Side-chain swaps in a nanobody against L-rhamnose mutarotase

The target is L-rhamnose mutarotase from Burkholderia orbicola, an enzyme that interconverts the two anomers of L-rhamnose. The site combines a hydrophobic strand surface with a polar loop and neighboring helices. All structures and binding changes here come from computation, and no experiment has checked them.

Target sequence: METIAFRMHLHPGKRDEYRRRHDAIWPELADALRAAGISDYWIFLDDDTHHLFAVLKRPADHRIAQLAETDVMRRWWAYMADLMATGPDGRPVEKALEPMFHLE

Starting nanobody sequence: QVQLQESGGGLVQAGGSLRLSCAASGSTDRINSMGWYRQAPGKEREFVAGITRSGSTDYADSVKGRFTISRDNDTVYLQMNSLKPEDTAVYYCAAEDKDSLSLAAGWSYWGQGTQVTVSS

Computed backbone of the complex, before any changes:
Amino acid sequence: METIAFRMHLHPGKRDEYRRRHDAIWPELADALRAAGISDYWIFLDDDTHHLFAVLKRPADHRIAQLAETDVMRRWWAYMADLMATGPDGRPVEKALEPMFHLE
Amino acid sequence: QVQLQESGGGLVQAGGSLRLSCAASGSTDRINSMGWYRQAPGKEREFVAGITRSGSTDYADSVKGRFTISRDNDTVYLQMNSLKPEDTAVYYCAAEDKDSLSLAAGWSYWGQGTQVTVSS
């Protein structure tokens, strides 16, 4: 199991709607996330900068690249696109974060 | 730096078989999952099959039962049986960098593609 983190960018004023949509996450999407090997998935907001910080665990044998091409994942991204910065294909703009410290 | 090179494409009659190969070169210790995509003229590129480093496989519904992905170290294969004219496309090999550290990064390396044409 490894931990990864990345940053996304929420549009100003969208915090409550972002939280509401995730509180009502589609069961199909939740199942797809778990099937890809994702666990302990957290998203934190810094509301001063509108940065969203995602942290999750994945095994070495994860299927995250395949998940990104599934219908349910693409539909979720399209559904969320009005709340956050996206690339040309509608996927969230993401910045990988470097691990700087881990206390066991 | 990873380079991917596909081979094995060609012309085949409907009902026939082809086997595609994709050889990885360069910094191949960086490769995690590998897979196949295809793109027909005027259509979006679509997922065909994927395989993890440990050999776990996944398939698009349109090819389940007809196509088999397999992997031998840094070479990935796609056995295509019972081919249909609808399978006509350019087939692309793709590989995930093991340090892909987000959900939307997708596949880091892509081959040039190999043409598969299925005639009726």

Residues are numbered sequentially along each chain, without an antibody numbering scheme. At the start, the binder's CDR3 loop lies against target Ile4, Phe6, Trp77 and Glu94, its CDR2 hydrogen-bonds to target Asp61 and Arg63, and its framework touches target Gln66 and Glu69. Every swap is in the binder, and each variant is built on and compared with the running best, initially this design.

The first variant combines p.Leu101Val and p.Leu103Asn in CDR3, and predicted binding is greatly reduced. Binder Leu101 originally rests on target Ile4, while Leu103 sits among target Phe6, Tyr41, Leu56 and Ile64. The variant has no reliable pose. Putting a polar amide in that hydrophobic pocket is plausibly costly, but the swaps cannot be separated, and both are dropped.

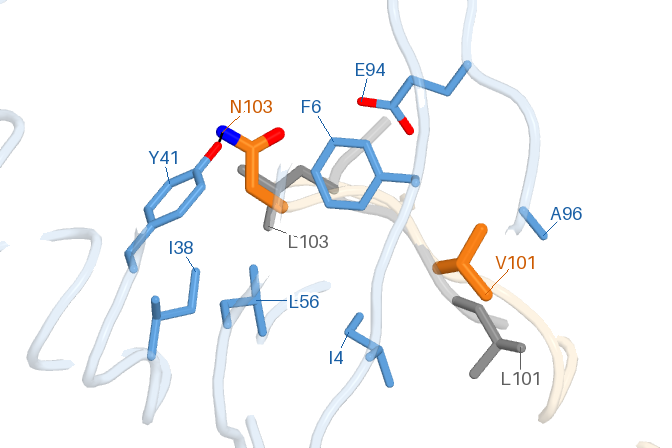
Binder p.Leu101Val and p.Leu103Asn near target Ile4, Phe6, Tyr41 and Leu56, with old side chains gray, new ones orange and target residues blue. Only one of the repeated predictions is pictured each time, with dashes for its possible hydrogen bonds; the discussion ignores those that don't recur across predictions.

Pairing p.Ser33Leu in CDR1 with p.Gly106Ala in CDR3 is predicted to destabilize the complex severely. Binder Ser33 only grazes target His62 and Gln66, as Gly106 does target Ala65 and Arg91. Again no dependable pose emerges. Either small residue may occupy a space too tight for more atoms, and both are retained.

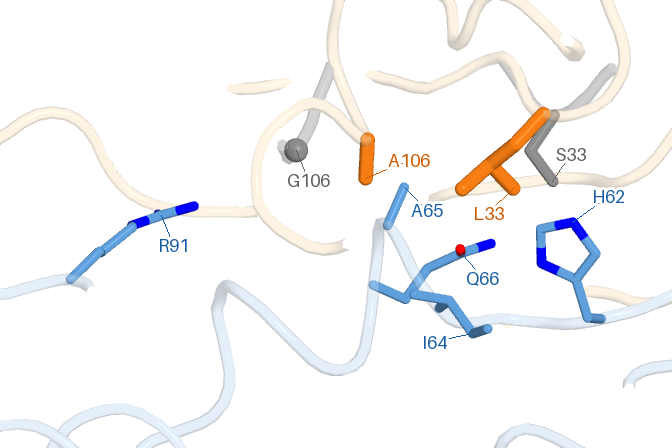
Binder p.Ser33Leu and p.Gly106Ala, overlaid on the earlier pose, near target His62, Ala65, Gln66 and Arg91.

With p.Leu101Phe alone, predicted binding is improved. Both the old and new side chains lie against target Ile4, so the ring gains no new partner, though it may cover this hydrophobic strand residue more fully. Phe101 enters the running best.

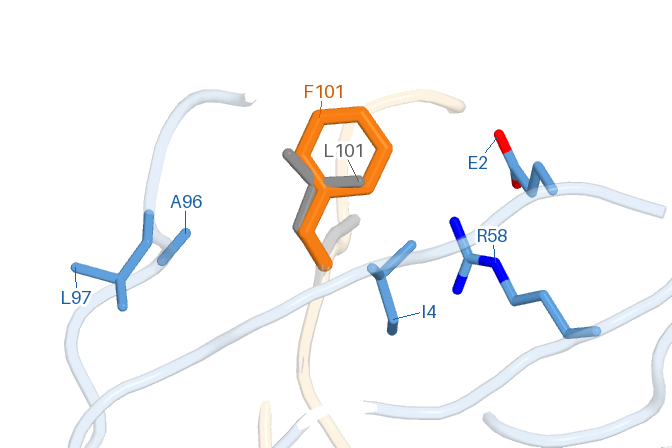
Binder p.Leu101Phe near target Ile4, Arg58 and Ala96.

The CDR3 swaps p.Glu96Leu and p.Ser102Thr together are predicted to stabilize the complex. Binder Leu96 keeps the glutamate's contact with target Ala65, now without a charge beside that methyl group. Binder Thr102 preserves the serine's packing on target Phe6 and Glu94 and its hydrogen bond to Glu94, and also reaches target Ala96. Either change could outweigh the contacts lost elsewhere with target His62 and Gln66. Both carry forward.

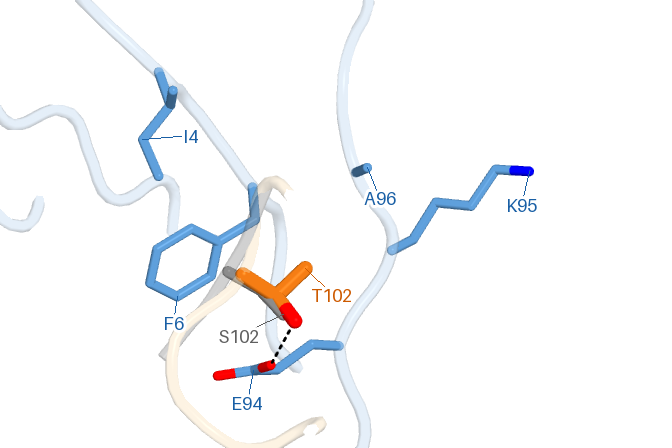
Binder p.Ser102Thr near target Phe6, Glu94 and Ala96.

Next comes p.Ser33Arg, for which predicted binding is sharply reduced. The serine's light touch on target His62 and Gln66 gives way to a complex that cannot be placed with confidence. This swap stands alone and, like the earlier leucine, suggests limited room at binder position 33. Serine stays.

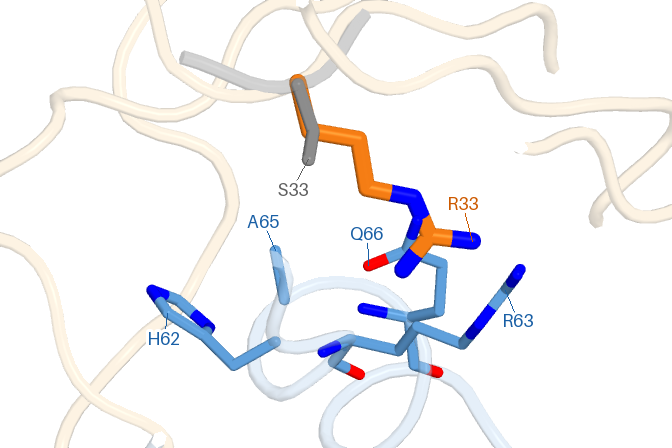
Binder p.Ser33Arg, overlaid on the earlier pose, near target His62, Arg63 and Gln66.

After p.Ala105Gly in CDR3, predicted binding is improved. The alanine merely brushes target Arg91 and Glu94, and the glycine only Glu94. Elsewhere, binder Ser33 and Tyr37 gain hydrogen bonds to target Gln66 and Glu69, respectively, while binder Thr102 loses its hydrogen bond to target Glu94 and its contact with Phe6. Glycine's backbone freedom may let the loop settle differently. The variant becomes the running best.

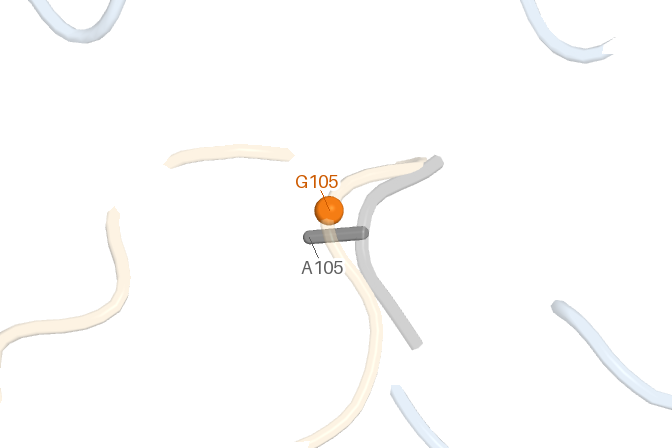
Binder p.Ala105Gly, with no target residue close enough to be drawn.

A variant carrying p.Ser33Gln and p.Thr102His is predicted to destabilize the complex greatly. Binder residue 33 trades its hydrogen bond to target Gln66 for one to the backbone of His62. Binder His102 touches target Glu94 and Ala96 as threonine does, but the neighboring Leu103 loses target Ile64. Both replacements are larger, so crowding at either position is possible. Neither is kept.

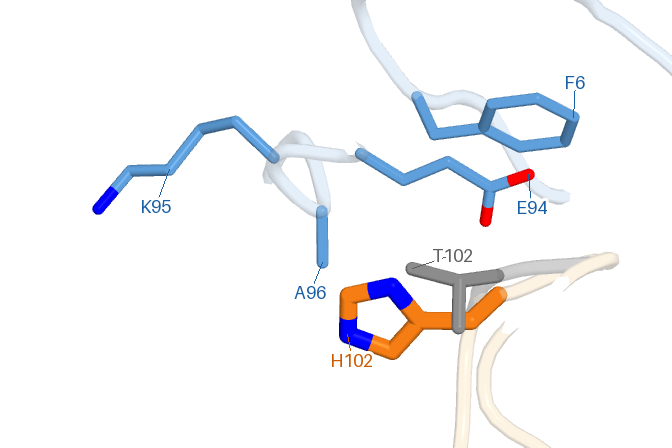
Binder p.Thr102His near target Phe6, Glu94 and Ala96.

In CDR2, p.Thr52Ile leaves predicted binding much reduced. Isoleucine still lies against target Asp61 and Arg63, but lacks the hydroxyl that hydrogen-bonds to Asp61. The binder's hydrogen bonds to target Gln66 and Arg58 from Ser33 and Lys98 also disappear. A bulkier, nonpolar group seems ill suited to this charged loop, and threonine remains.

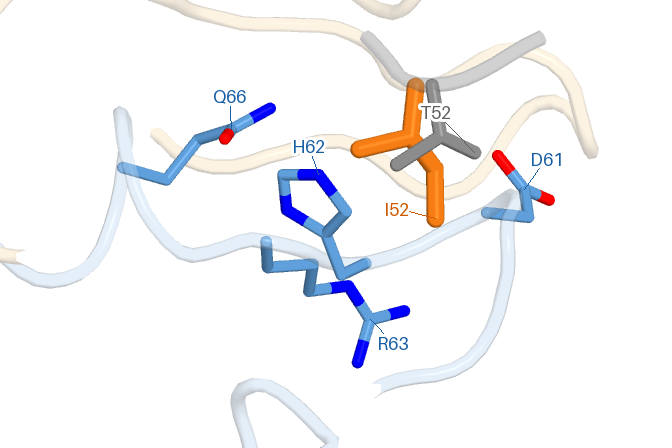
Binder p.Thr52Ile near target Asp61, His62 and Arg63.

Combining p.Gly50Asp in CDR2 with p.Leu103Ile is predicted to stabilize the complex. Where glycine hardly reaches target Gln66, binder Asp50 hydrogen-bonds to it and forms a salt bridge with target Arg63. Binder Leu103 by now contacts target Phe6 and Ile64, whereas Ile103 adds Ile38, Tyr41, Leu56, Leu67 and Trp77 and keeps the backbone hydrogen bond to Glu94. Binder Arg45 also pairs with target Glu69, although the Ser33 and Tyr37 hydrogen bonds go. Charge pairing and fuller pocket packing could each contribute, and both swaps join the running best.

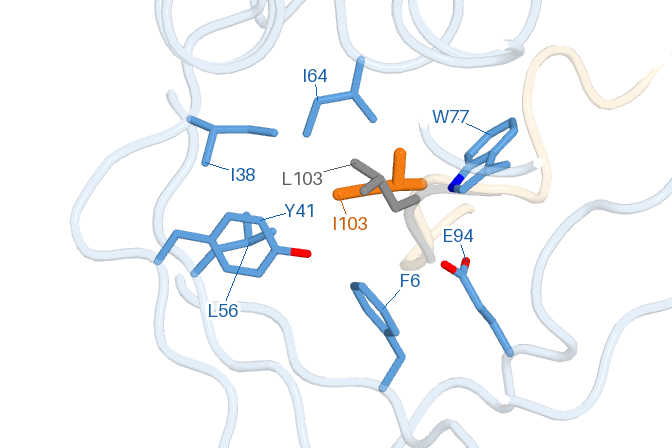
Binder p.Leu103Ile among target Phe6, Ile38, Tyr41, Leu56, Ile64 and Trp77.

With p.Thr52Ser and p.Phe101Ile, predicted binding is heavily reduced. Binder Ser52 keeps the hydrogen bond to target Asp61 but no longer packs against it. Binder Ile101 still meets target Ile4 and adds Ala96, while binder Thr102 loses that alanine. The missing methyl, the missing ring or both may be responsible, so the pair is discarded.

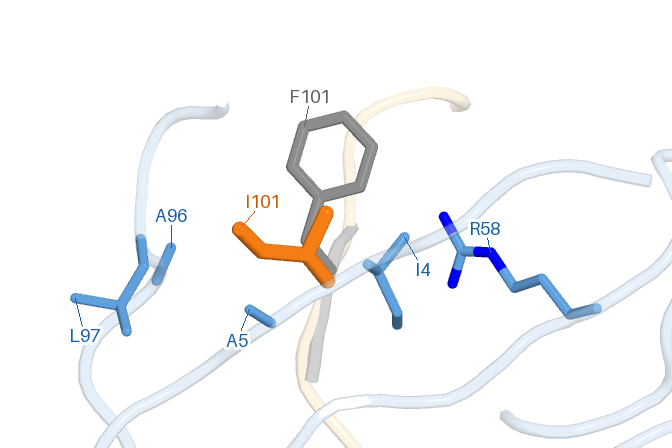
Binder p.Phe101Ile near target Ile4, Arg58 and Ala96.

The single swap p.Ile103Phe is predicted to destabilize the complex strongly. The ring reaches target Leu33 and Met73 but gives up Tyr41 and Leu56, and binder Trp110 loses target Glu69. The pocket appears to select for shape as well as hydrophobicity, with a rigid ring fitting less well than a branched chain. Ile103 stays.

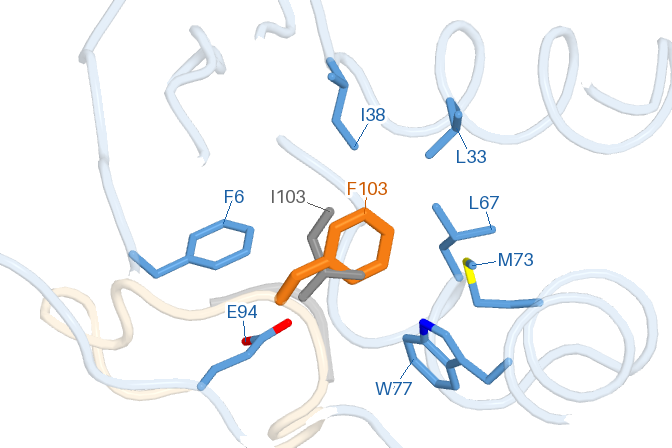
Binder p.Ile103Phe among target Phe6, Leu33, Ile38, Leu67, Met73 and Trp77.

For p.Thr102Tyr, predicted binding is greatly reduced. Tyrosine touches the same target residues as threonine, namely Phe6, Glu94 and Ala96, while binder Trp110 loses target Glu69. These contacts explain little, though the ring may be too large here. The swap is set aside.

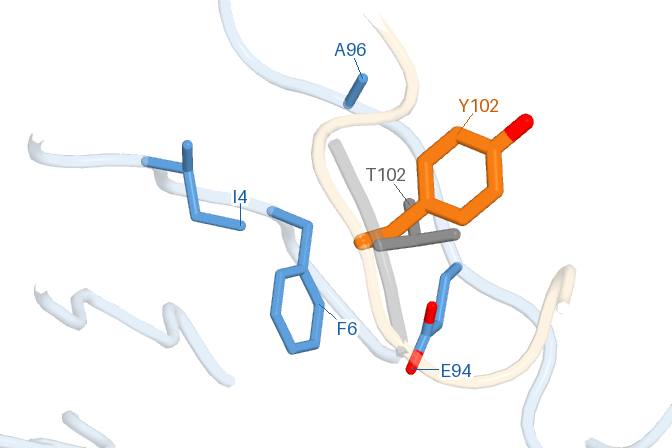
Binder p.Thr102Tyr near target Phe6, Glu94 and Ala96.

Introducing p.Ser56Leu into CDR2 is predicted to destabilize the complex. Binder Ser56 hydrogen-bonds to target Arg63 through both backbone and side chain, whereas leucine simply leans on target Asp61. Binder Asp58 also loses its hydrogen bond to target Gln66. Exchanging these polar links for a nonpolar contact probably accounts for the decline, and serine is retained.

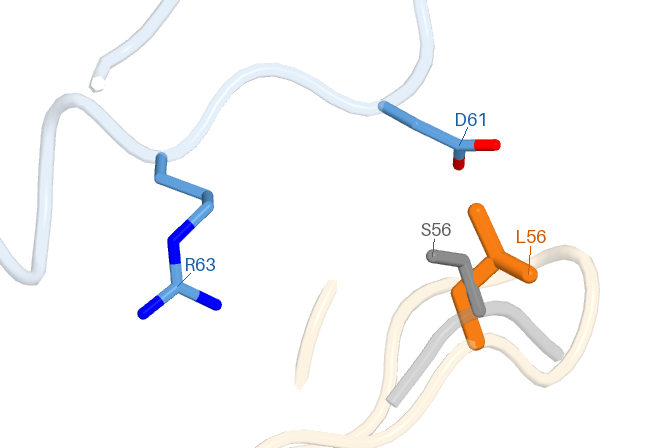
Binder p.Ser56Leu near target Asp61 and Arg63.

On its own, p.Thr102His leaves predicted binding far lower. Histidine keeps target Phe6 and Glu94 but loses Ala96, while binder Ile103 loses target Ile38 and binder Trp110 loses target Glu69. Together with tyrosine, this suggests that a ring at position 102 disturbs how the binder sits. Threonine is kept.

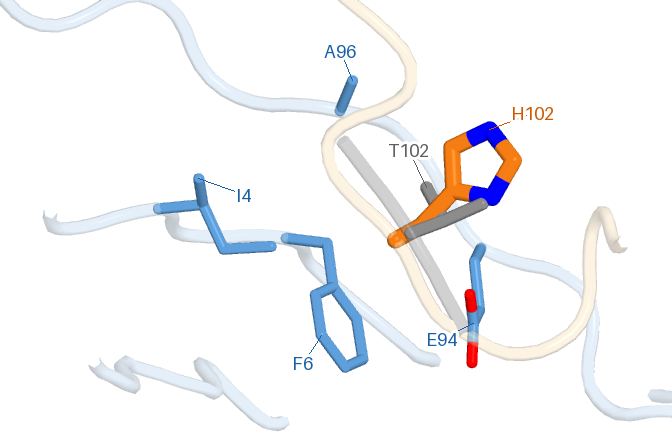
Binder p.Thr102His near target Ile4, Phe6, Glu94 and Ala96.

When p.Thr52Gly accompanies p.Thr57Gln in CDR2, predicted binding is reduced. Glycine gives up both the hydrogen bond and the packing with target Asp61, while binder residue 57 only skims target Arg63 in either form. The lost Asp61 contact is a plausible cause, though this pair does not isolate it. Neither swap carries forward.

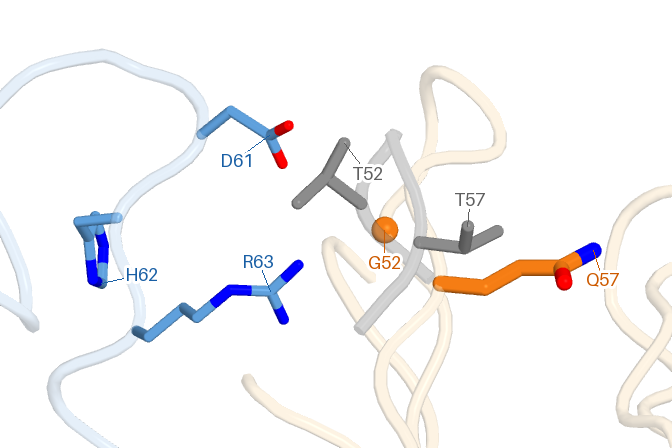
Binder p.Thr52Gly and p.Thr57Gln near target Asp61, His62 and Arg63.

Together, p.Phe101Ile and p.Gly105Phe are predicted to destabilize the complex markedly. Binder Ile101 again contacts target Ile4 and Ala96. Binder Phe105 is as loosely associated with target Arg91 and Glu94 as the glycine, and binder Trp110 loses target Glu69. Losing the ring at 101 or the flexibility at 105 could each matter, and the running best stands.

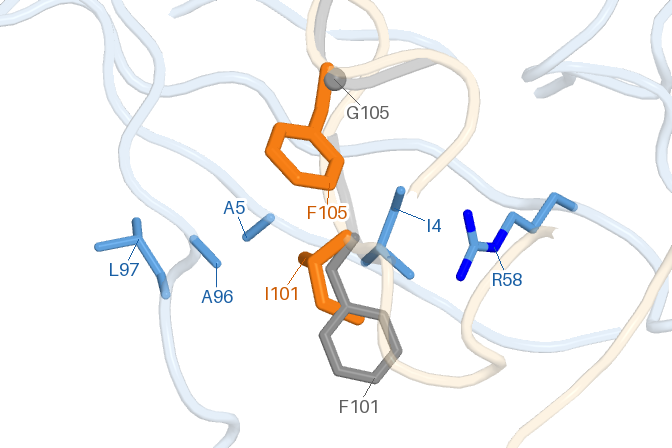
Binder p.Phe101Ile and p.Gly105Phe, with target Ile4, Arg58 and Ala96 drawn.

With p.Asp50Val, predicted binding is reduced. Valine rests against target Gln66 but can neither hydrogen-bond to it nor form the salt bridge with target Arg63. Nearby hydrogen bonds from the binder's Ser56 backbone and Asp58 also vanish. This isolated swap supports a role for the carboxylate, and Asp50 stays.

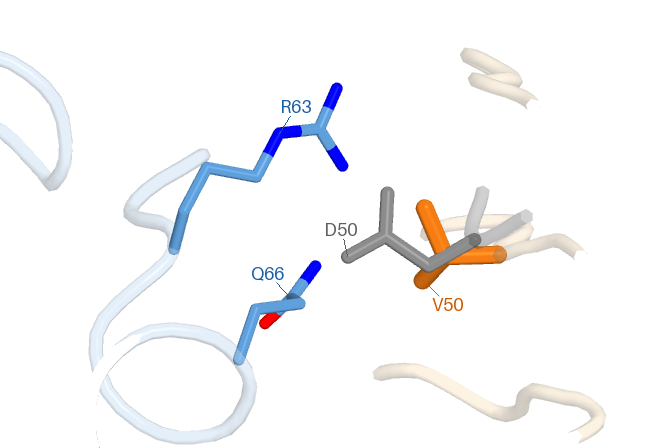
Binder p.Asp50Val near target Arg63 and Gln66.

The best design overall carries p.Gly50Asp, p.Glu96Leu, p.Leu101Phe, p.Ser102Thr, p.Leu103Ile and p.Ala105Gly. Its predicted binding is greatly improved over the start, and its interface is modelled with confidence.

Final nanobody sequence: QVQLQESGGGLVQAGGSLRLSCAASGSTDRINSMGWYRQAPGKEREFVADITRSGSTDYADSVKGRFTISRDNDTVYLQMNSLKPEDTAVYYCAALDKDSFTIAGGWSYWGQGTQVTVSS

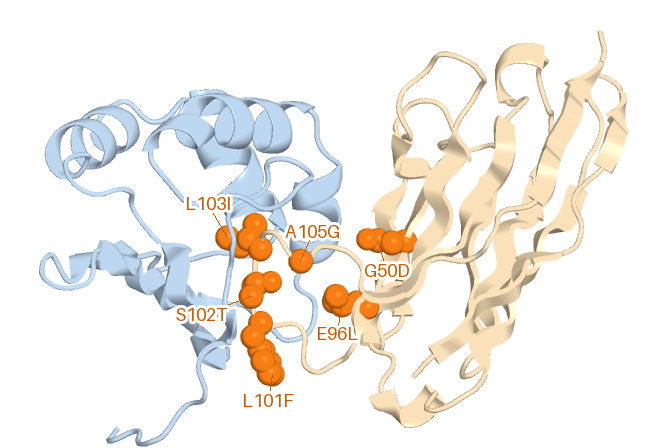
The whole final complex, with the target pale blue, the binder pale orange and side chains that differ from the start as orange spheres.

For this target, the predictions favor a closely fitted hydrophobic CDR3. That means phenylalanine at binder position 101 against target Ile4, a small residue such as threonine at 102, a branched aliphatic chain at 103 in the pocket around target Phe6 and Trp77, and glycine at 105. The backbone of binder residues 103 and 104 hydrogen-bonds to target Glu94. Binder Leu96 against target Ala65 is compatible, though never tested alone.

In CDR2 they favor short polar side chains: Asp50 facing target Arg63 and Gln66, Thr52 and Ser54 facing Asp61, and Ser56 facing Arg63. Framework residues Tyr37, Arg45 and Trp110 meet target Glu69, but were not varied. The predictions argue against enlarging binder Ser33, placing rings at 102 or 103, and substituting hydrophobic side chains for the polar ones at 50, 52 or 56.